# Side-chain swaps in a nanobody against CheW

How does a nanobody grip a surface where greasy and charged side chains lie side by side? This site on the chemotaxis protein CheW from Motiliproteus is mostly strand, mixing isoleucines and valines with arginines and glutamates.

Target: MHSAAAAERWISFNVGRETYAQPISAVKEVIPYTETVPVPGAPSCVDGILNVRGEVITVLCGAALFSPEDRGPEANWRIVILDTAHGHVGVSVDAVSEIVNLEREQIQPVEHGQNQELVVGTAPHGDQLLVLVDLHGYCERAGAEKSGVAAG

Starting nanobody: QVQLQESGGGLVQPGGSLRLSCAASGRTFSDYSMGWFRQAPGKGREFVASISWDGSYTDYTDSVKGRFTISRDNAKNTMYLQMNNLKPEDTATYYCARLPLFIFSPNESFVDHWGQGTQVTVSS

Backbone model:
């Protein structure tokens, strides 16, 4: 959504030991993880559904999306709620860490990545590398697949 | 341009109460989550309490749970911190903070605007 000319704000989060980041422009809020209601027959990436302030949202499992070796402590788990054209969608993650300002020149794009729909690049942060993701675009394309809209 | 102004600090005896207020300028107060941070001499700013834009979620650091209550009045563009049963370790400069989104236990990196600070001193 946002494409800042100078810097863009990203929210960093963990799934397992790896650190990811998503632009904050598409993030509505981050809430503590709570057990979802399972949806029979849903894809494996769907954790379930939740009622959030009277709105029923689908929650995707971050662990299913990113396939970590281990999970972080459940006490730290969070749901990152995204605002999409198809409504709000949650993504469960192991922890949410900080907001990071990234300048465009800090970002190494992934132009030939195996998962073009999710990982968009990397950027250094401290002594580690952030894996930059587009959860918003991923959720938009997943919602559009049934309508025949060109994938992206 | 948003501006945040704290008030209500002061000197109080242990066991006493204070109510801090944070007045926000601008029309978009109700779009933002808010928080309180505090800074004791020689220490960094630490999280105290946060509240979502509509007030439906709140969070507190462990040392203040049950004693402090965060609230907001969006019609008045004001956030509050009711501090009861104050202890000497609560002595600090308290800062109002605007958050671009609600998150539990935010650190300083989640703050996009700070107030000027108000001193709370708990001394016998």
């Amino acid at each position: 959504m946002h494409s800042a000319a100078a810097a863009e704000r990203w929210i960093s989060f963990n799934v397992g030991r790896e650190t990811y980041a998503q632009p904050i422009s598409a993030v509505k809020e981050v809430i503590p993880y709570t057990e979802t209601v399972p949806v029979p027959g849903a894809p494996s990436c769907v954790d379930g559904i939740l009622n959030v302030r009277g709105e029923v949202i689908t929650v995707l499992c971050g662990a299913a999306l990113f396939s970590p070796e281990d999970r972080g402590p459940e006490a730290n788990w969070r749901i990152v709620i995204l605002d999409t054209a198809h409504g709000h969608v949650g993504v469960s993650v192991d922890a949410v860490s900080e907001i990071v300002n990234l300048e465009r020149e800090q970002i190494q794009p992934v132009e030939h990545g195996q998962n073009q729909e999710l990982v968009v690049g990397t950027a250094p942060h401290g002594d580690q590398l952030l894996v930059l993701v587009d959860l918003h675009g991923y959720c938009e394309r997943a919602g559009a697949e049934k309508s025949g809209v060109a994938a992206g | 341009q948003v501006q945040l102004q704290e008030s209500g600090g002061g000197l109080v005896q242990p066991g006493g109460s204070l109510r801090l207020s944070c007045a926000a300028s601008g029309r978009t107060f109700s779009d933002y989550s808010m928080g309180w941070f505090r800074q004791a001499p020689g220490k960094g700013r630490e999280f105290v309490a946060s509240i979502s834009w509509d007030g439906s979620y709140t969070d507190y650091t462990d040392s203040v749970k049950g004693r402090f209550t965060i609230s907001r009045d969006n019609a008045k563009n004001t956030m509050y911190l009711q501090m009861n049963n104050l202890k000497p370790e609560d002595t600090a400069t308290y800062y109002c903070a605007r958050l671009p989104l609600f998150i539990f236990s935010p650190n300083e990196s989640f703050v996009d605007h700070w107030g000027q600070g108000t001193q709370v001193t708990v001394s016998s």

All structures and binding effects here are computed, with nothing measured. Numbering runs sequentially along each chain, without an antibody scheme. Every swap is in the nanobody, and each design is compared with the reference, the best one up to that point.

## L101F/F102Y/D112E

Could you assess whether L101F/F102Y/D112E makes a better or a worse binder?

Prediction: A far worse binder.

In the starting CDR3, L101 touches target V27, F102 hydrogen-bonds backbone to backbone with target V30, and D112 forms a salt bridge with target R9. The new design has no reliable pose, and no single swap can be blamed.

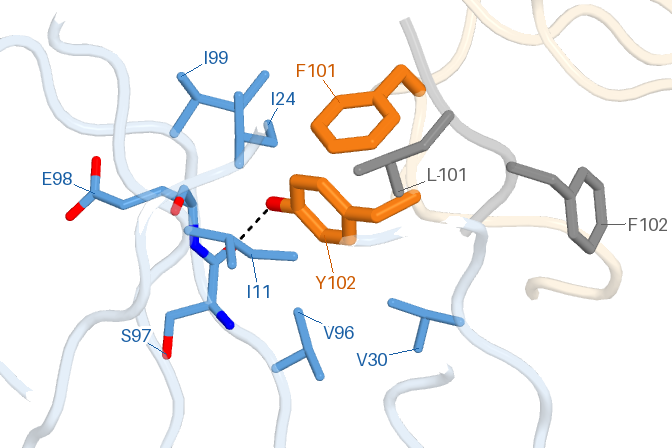
L101F and F102Y with target I11, I24, V30 and V96 to I99; old side chains are gray, new ones orange and target residues blue. Here and below, any dashes link polar atoms that lie close in one sampled model; the text counts only contacts that most of the models share.

## S33A/P100E/F102Y

Does S33A/P100E/F102Y raise, lower or preserve binding?

Prediction: It raises binding.

P100 lay against target R9 and I24; glutamate bridges to R9 and touches target I99. Y102 keeps the backbone bond, and CDR1 position 33 makes no lasting contact either way. The charge pair plausibly helps, though it is not isolated. This becomes the reference.

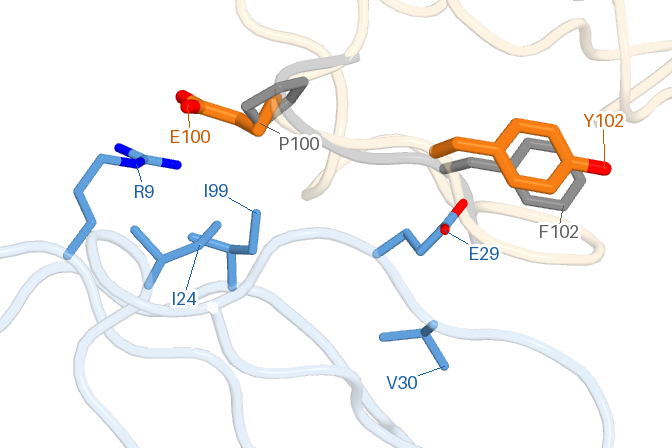
P100E and F102Y with target R9, I24, E29, V30 and I99.

## S56W/Y102D/F110E

Does binding rise after S56W/Y102D/F110E?

Prediction: No, it falls.

In CDR2, W56 leans on target R53, which serine only grazed. But D102 brings negative charge near target E29, and E110 keeps only I99 from phenylalanine's target patch of I11, S97, E98 and I99. Repulsion and lost nonpolar cover may both contribute.

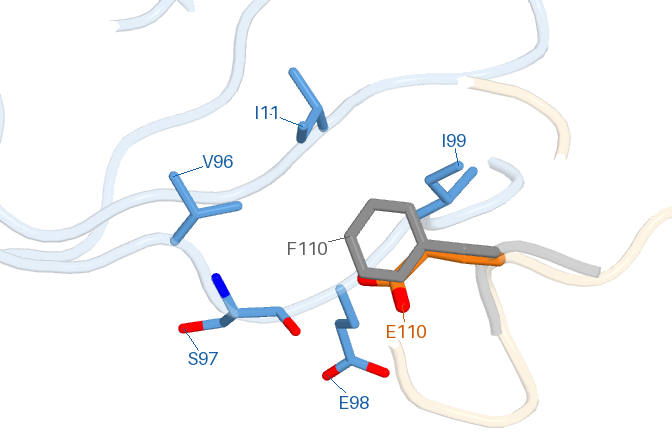
F110E with target I11 and V96 to I99.

## S56E/N107D/F110W

Is the binder better or worse with S56E/N107D/F110W?

Prediction: Far worse.

No dependable pose emerges. N107 had hydrogen-bonded to the backbone of target S97, and aspartate lacks its side-chain donor. Tryptophan might also crowd F110's patch, but neither effect can be separated from the acid at 56.

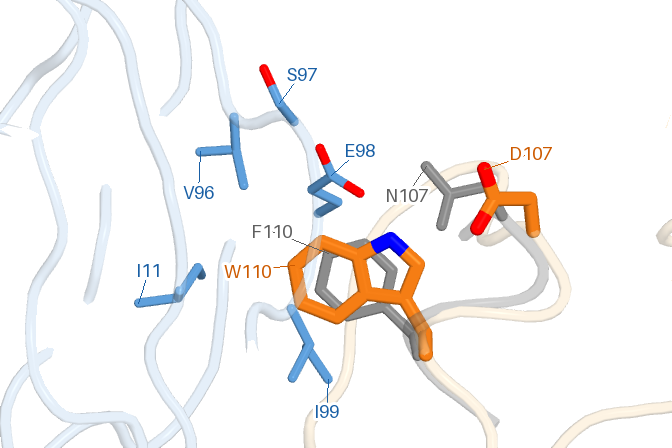
N107D and F110W with target I11 and V96 to I99.

## L101Y

Indicate whether L101Y raises, lowers or preserves binding.

Prediction: It lowers binding sharply.

Leucine sat against target I24, V27 and E29; with tyrosine, the nanobody cannot be placed convincingly. A polar hydroxyl may be hard to accommodate in this largely greasy spot.

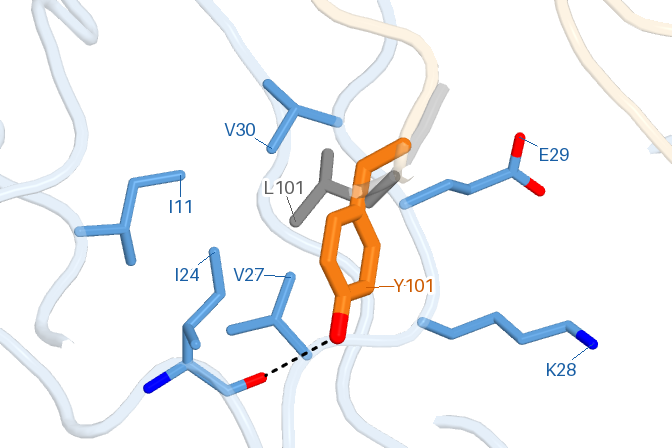
L101Y with target I11, I24 and V27 to V30.

## D31R/F104L

Determine whether binding rises after D31R/F104L.

Prediction: Yes, it rises.

Position 31 in CDR1 has no stable contact before or after, and L104 meets target P32 and R78 just as phenylalanine did. Elsewhere, nanobody D54 gains a salt bridge to target R53, which may explain the gain, though neither swap can claim it alone. Both enter the reference.

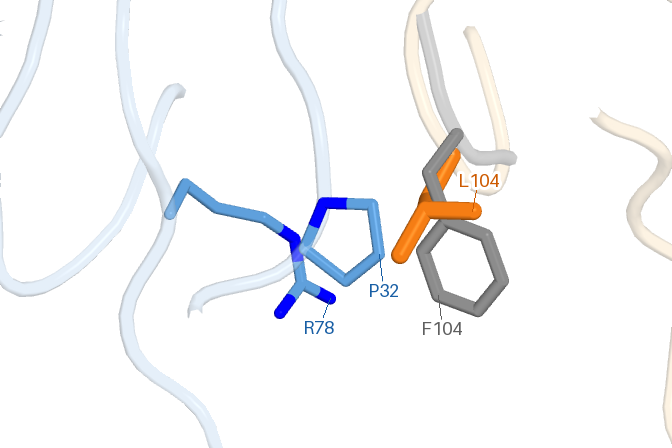
F104L with target P32 and R78.

## D54I/S109R

Does D54I/S109R give a better or a worse binder?

Prediction: A much worse one.

Isoleucine cannot replace D54's salt bridge to target R53, and arginine is bulky where little S109 hydrogen-bonded to the backbone of target I99. Either could explain why no credible pose remains.

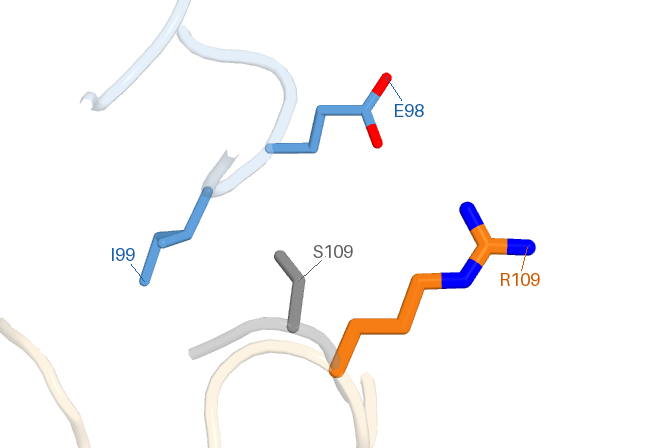
S109R with target E98 and I99.

## S52T/Y57I

Does S52T/Y57I raise, lower or preserve binding?

Prediction: It lowers binding.

Y57 rested on target I31 and R53, whereas isoleucine only brushes R53. T52 loses serine's faint touch on that arginine, and nanobody S56 loses its hydrogen bond to it. Together the swaps seem to loosen CDR2's hold.

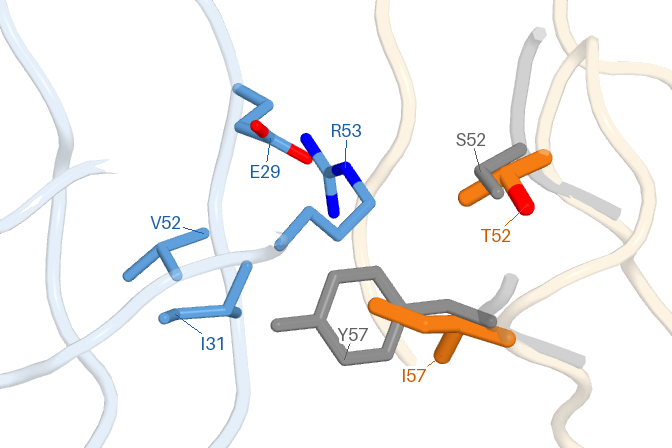
S52T and Y57I with target E29, I31, V52 and R53.

## L101F

Does binding rise after L101F alone?

Prediction: Yes, it rises.

Phenylalanine keeps leucine's contacts with target I24, V27 and E29 and also reaches I11, V30 and I99. The ring apparently fills a hydrophobic hollow, which points to the hydroxyl as tyrosine's problem. The same swap was in the first design, so its companions or surroundings presumably mattered there. F101 joins the reference.

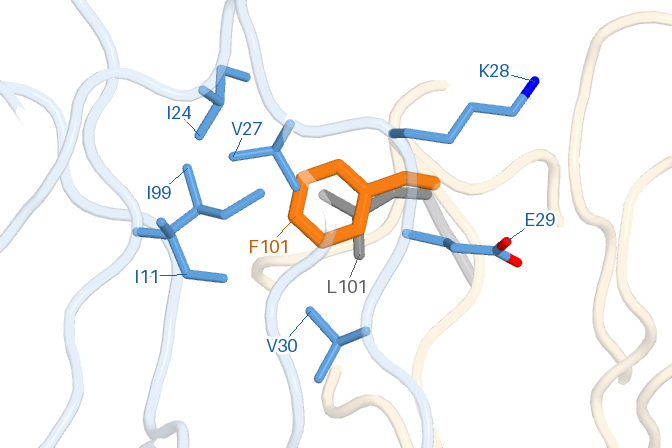
L101F with target I11, I24, V27 to V30 and I99.

## S52W/D54E/S56D

Would you expect a better or a worse binder from S52W/D54E/S56D?

Prediction: A far worse binder.

W52 gains contact with target R53, but E54 loses the salt bridge and D56 loses serine's hydrogen bond. Nearby negative charge seems insufficient without the geometry to engage this arginine.

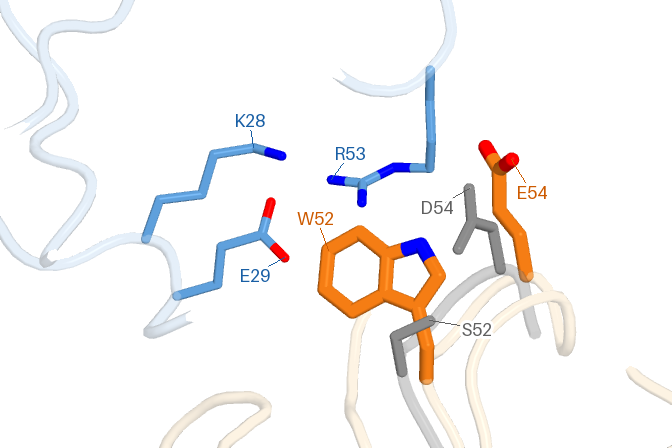
S52W and D54E with target K28, E29 and R53.

## D54N

Indicate whether D54N raises, lowers or preserves binding.

Prediction: It lowers binding greatly.

Asparagine has aspartate's shape without its charge. Position 54 lets go of target R53, and so does nanobody S56. With isoleucine and glutamate also appearing in weaker designs, a short acid seems to be needed here.

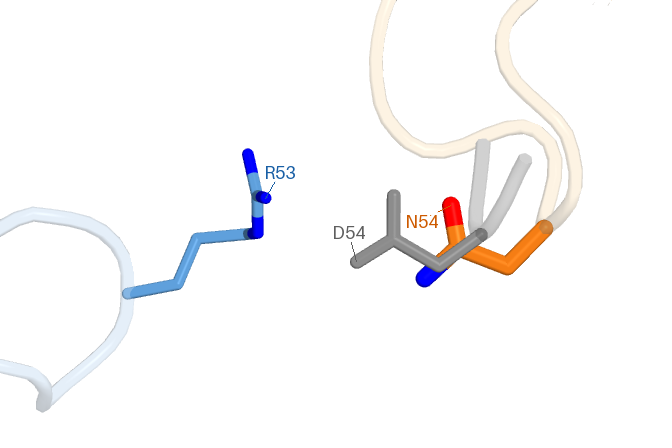
D54N with target R53.

## S52K

Determine whether binding rises after S52K.

Prediction: No, it falls steeply.

Replacing a serine that hardly met target R53, lysine forms a salt bridge with target E29 but brings positive charge close to R53. Nanobody D54 loses its bridge, and Y57 leaves target I31. The new pair apparently costs more than it earns.

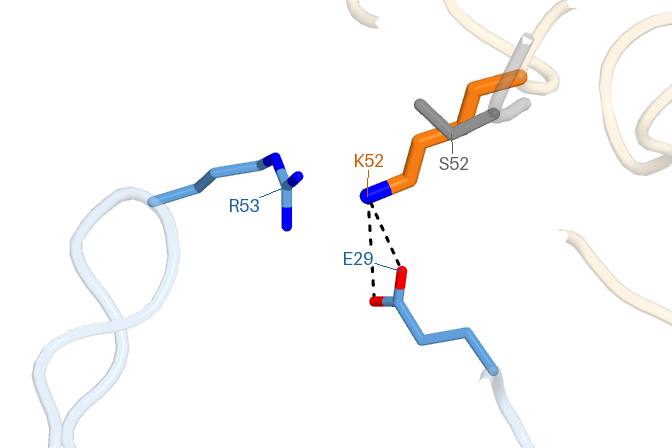
S52K with target E29 and R53.

## L104F/F110Y

Is the binder better or worse with L104F/F110Y?

Prediction: Worse.

F104 keeps target P32 and trades R78 for I31. Y110 adds a hydrogen bond to the backbone of target S97 but loses V96. The D54 bridge to target R53 also disappears, perhaps outweighing the new bond.

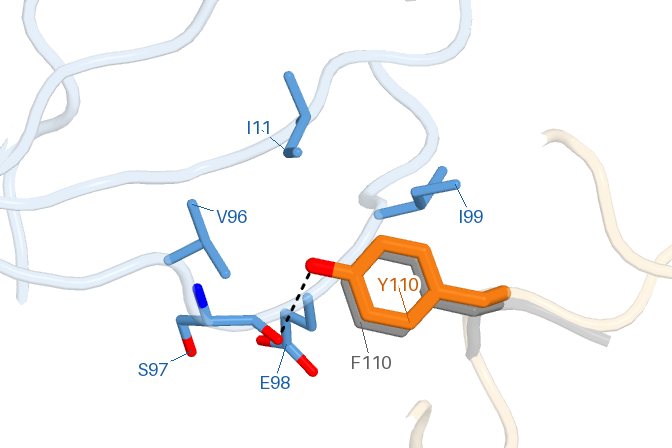
F110Y with target I11 and V96 to I99.

## I103L

Does I103L raise, lower or preserve binding?

Prediction: It roughly preserves binding.

Isoleucine touches target V30 and V96, leucine only V30, suggesting that this V96 contact matters little. The reference keeps isoleucine.

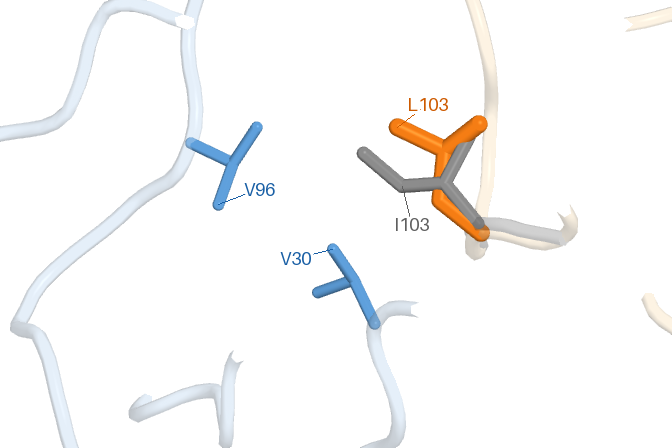
I103L with target V30 and V96.

## E100M

Does binding rise after E100M?

Prediction: No, it falls.

Methionine still lies against target R9 and I99 but gives up I24 and the salt bridge. As the earlier replacement of proline suggested, charge probably matters beside R9.

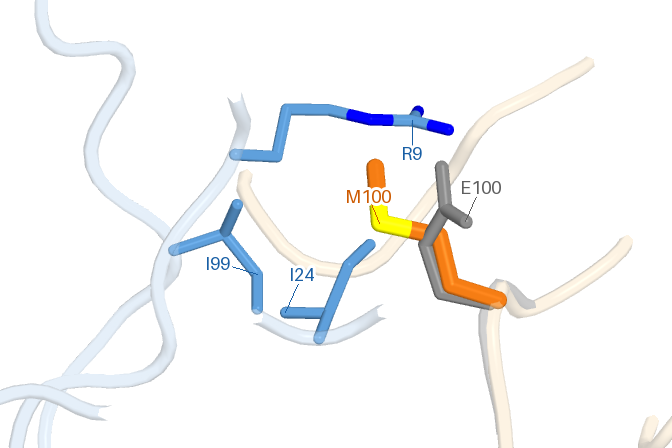
E100M with target R9, I24 and I99.

## I103V

Could you assess whether I103V makes a better or a worse binder?

Prediction: A better binder.

Like leucine, valine keeps target V30 and loses V96. Meanwhile, nanobody Y57 gains target P32, and L104 gains target I31. The smaller side chain may let these neighbours settle closer, though its own contacts do not explain the gain. This becomes the reference.

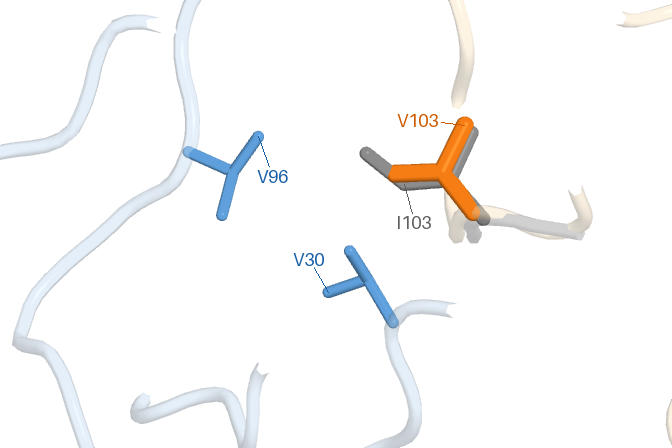
I103V with target V30 and V96.

## What this target wants

The best design carries D31R/S33A/P100E/L101F/F102Y/I103V/F104L and is predicted to bind far better than the starting nanobody.

Final nanobody: QVQLQESGGGLVQPGGSLRLSCAASGRTFSRYAMGWFRQAPGKGREFVASISWDGSYTDYTDSVKGRFTISRDNAKNTMYLQMNNLKPEDTATYYCARLEFYVLSPNESFVDHWGQGTQVTVSS

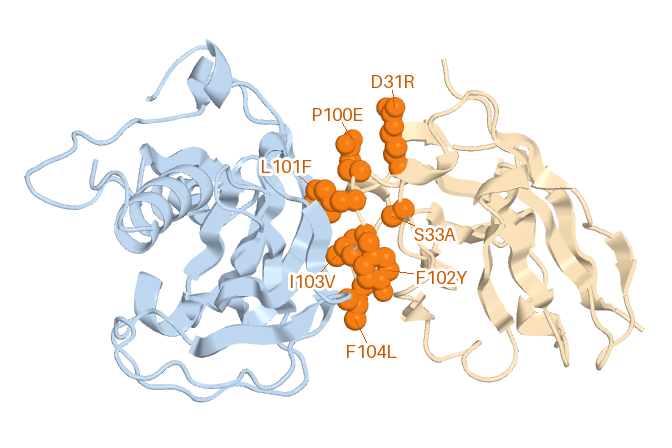
The final complex, with the target pale blue, the nanobody pale orange and side chains that differ from the start as orange spheres.

The predictions favor a hydrophobic CDR3, with phenylalanine at 101 among target I11, I24, V27, V30 and I99, and a small valine at 103. Leucine at 104 and phenylalanine at 110 also suit the site, although their alternatives come only in combinations. Nanobody Y102, N107 and S109 supply hydrogen bonds to the target backbone at V30, S97 and I99.

They also favor an acid at each of two target arginines: glutamate at 100 for R9, and aspartate at 54 for R53, supported by nanobody S56 and Y57. They argue against neutralizing either acid, putting tyrosine at 101 or placing lysine at 52, and more tentatively against acids at 102 and 110.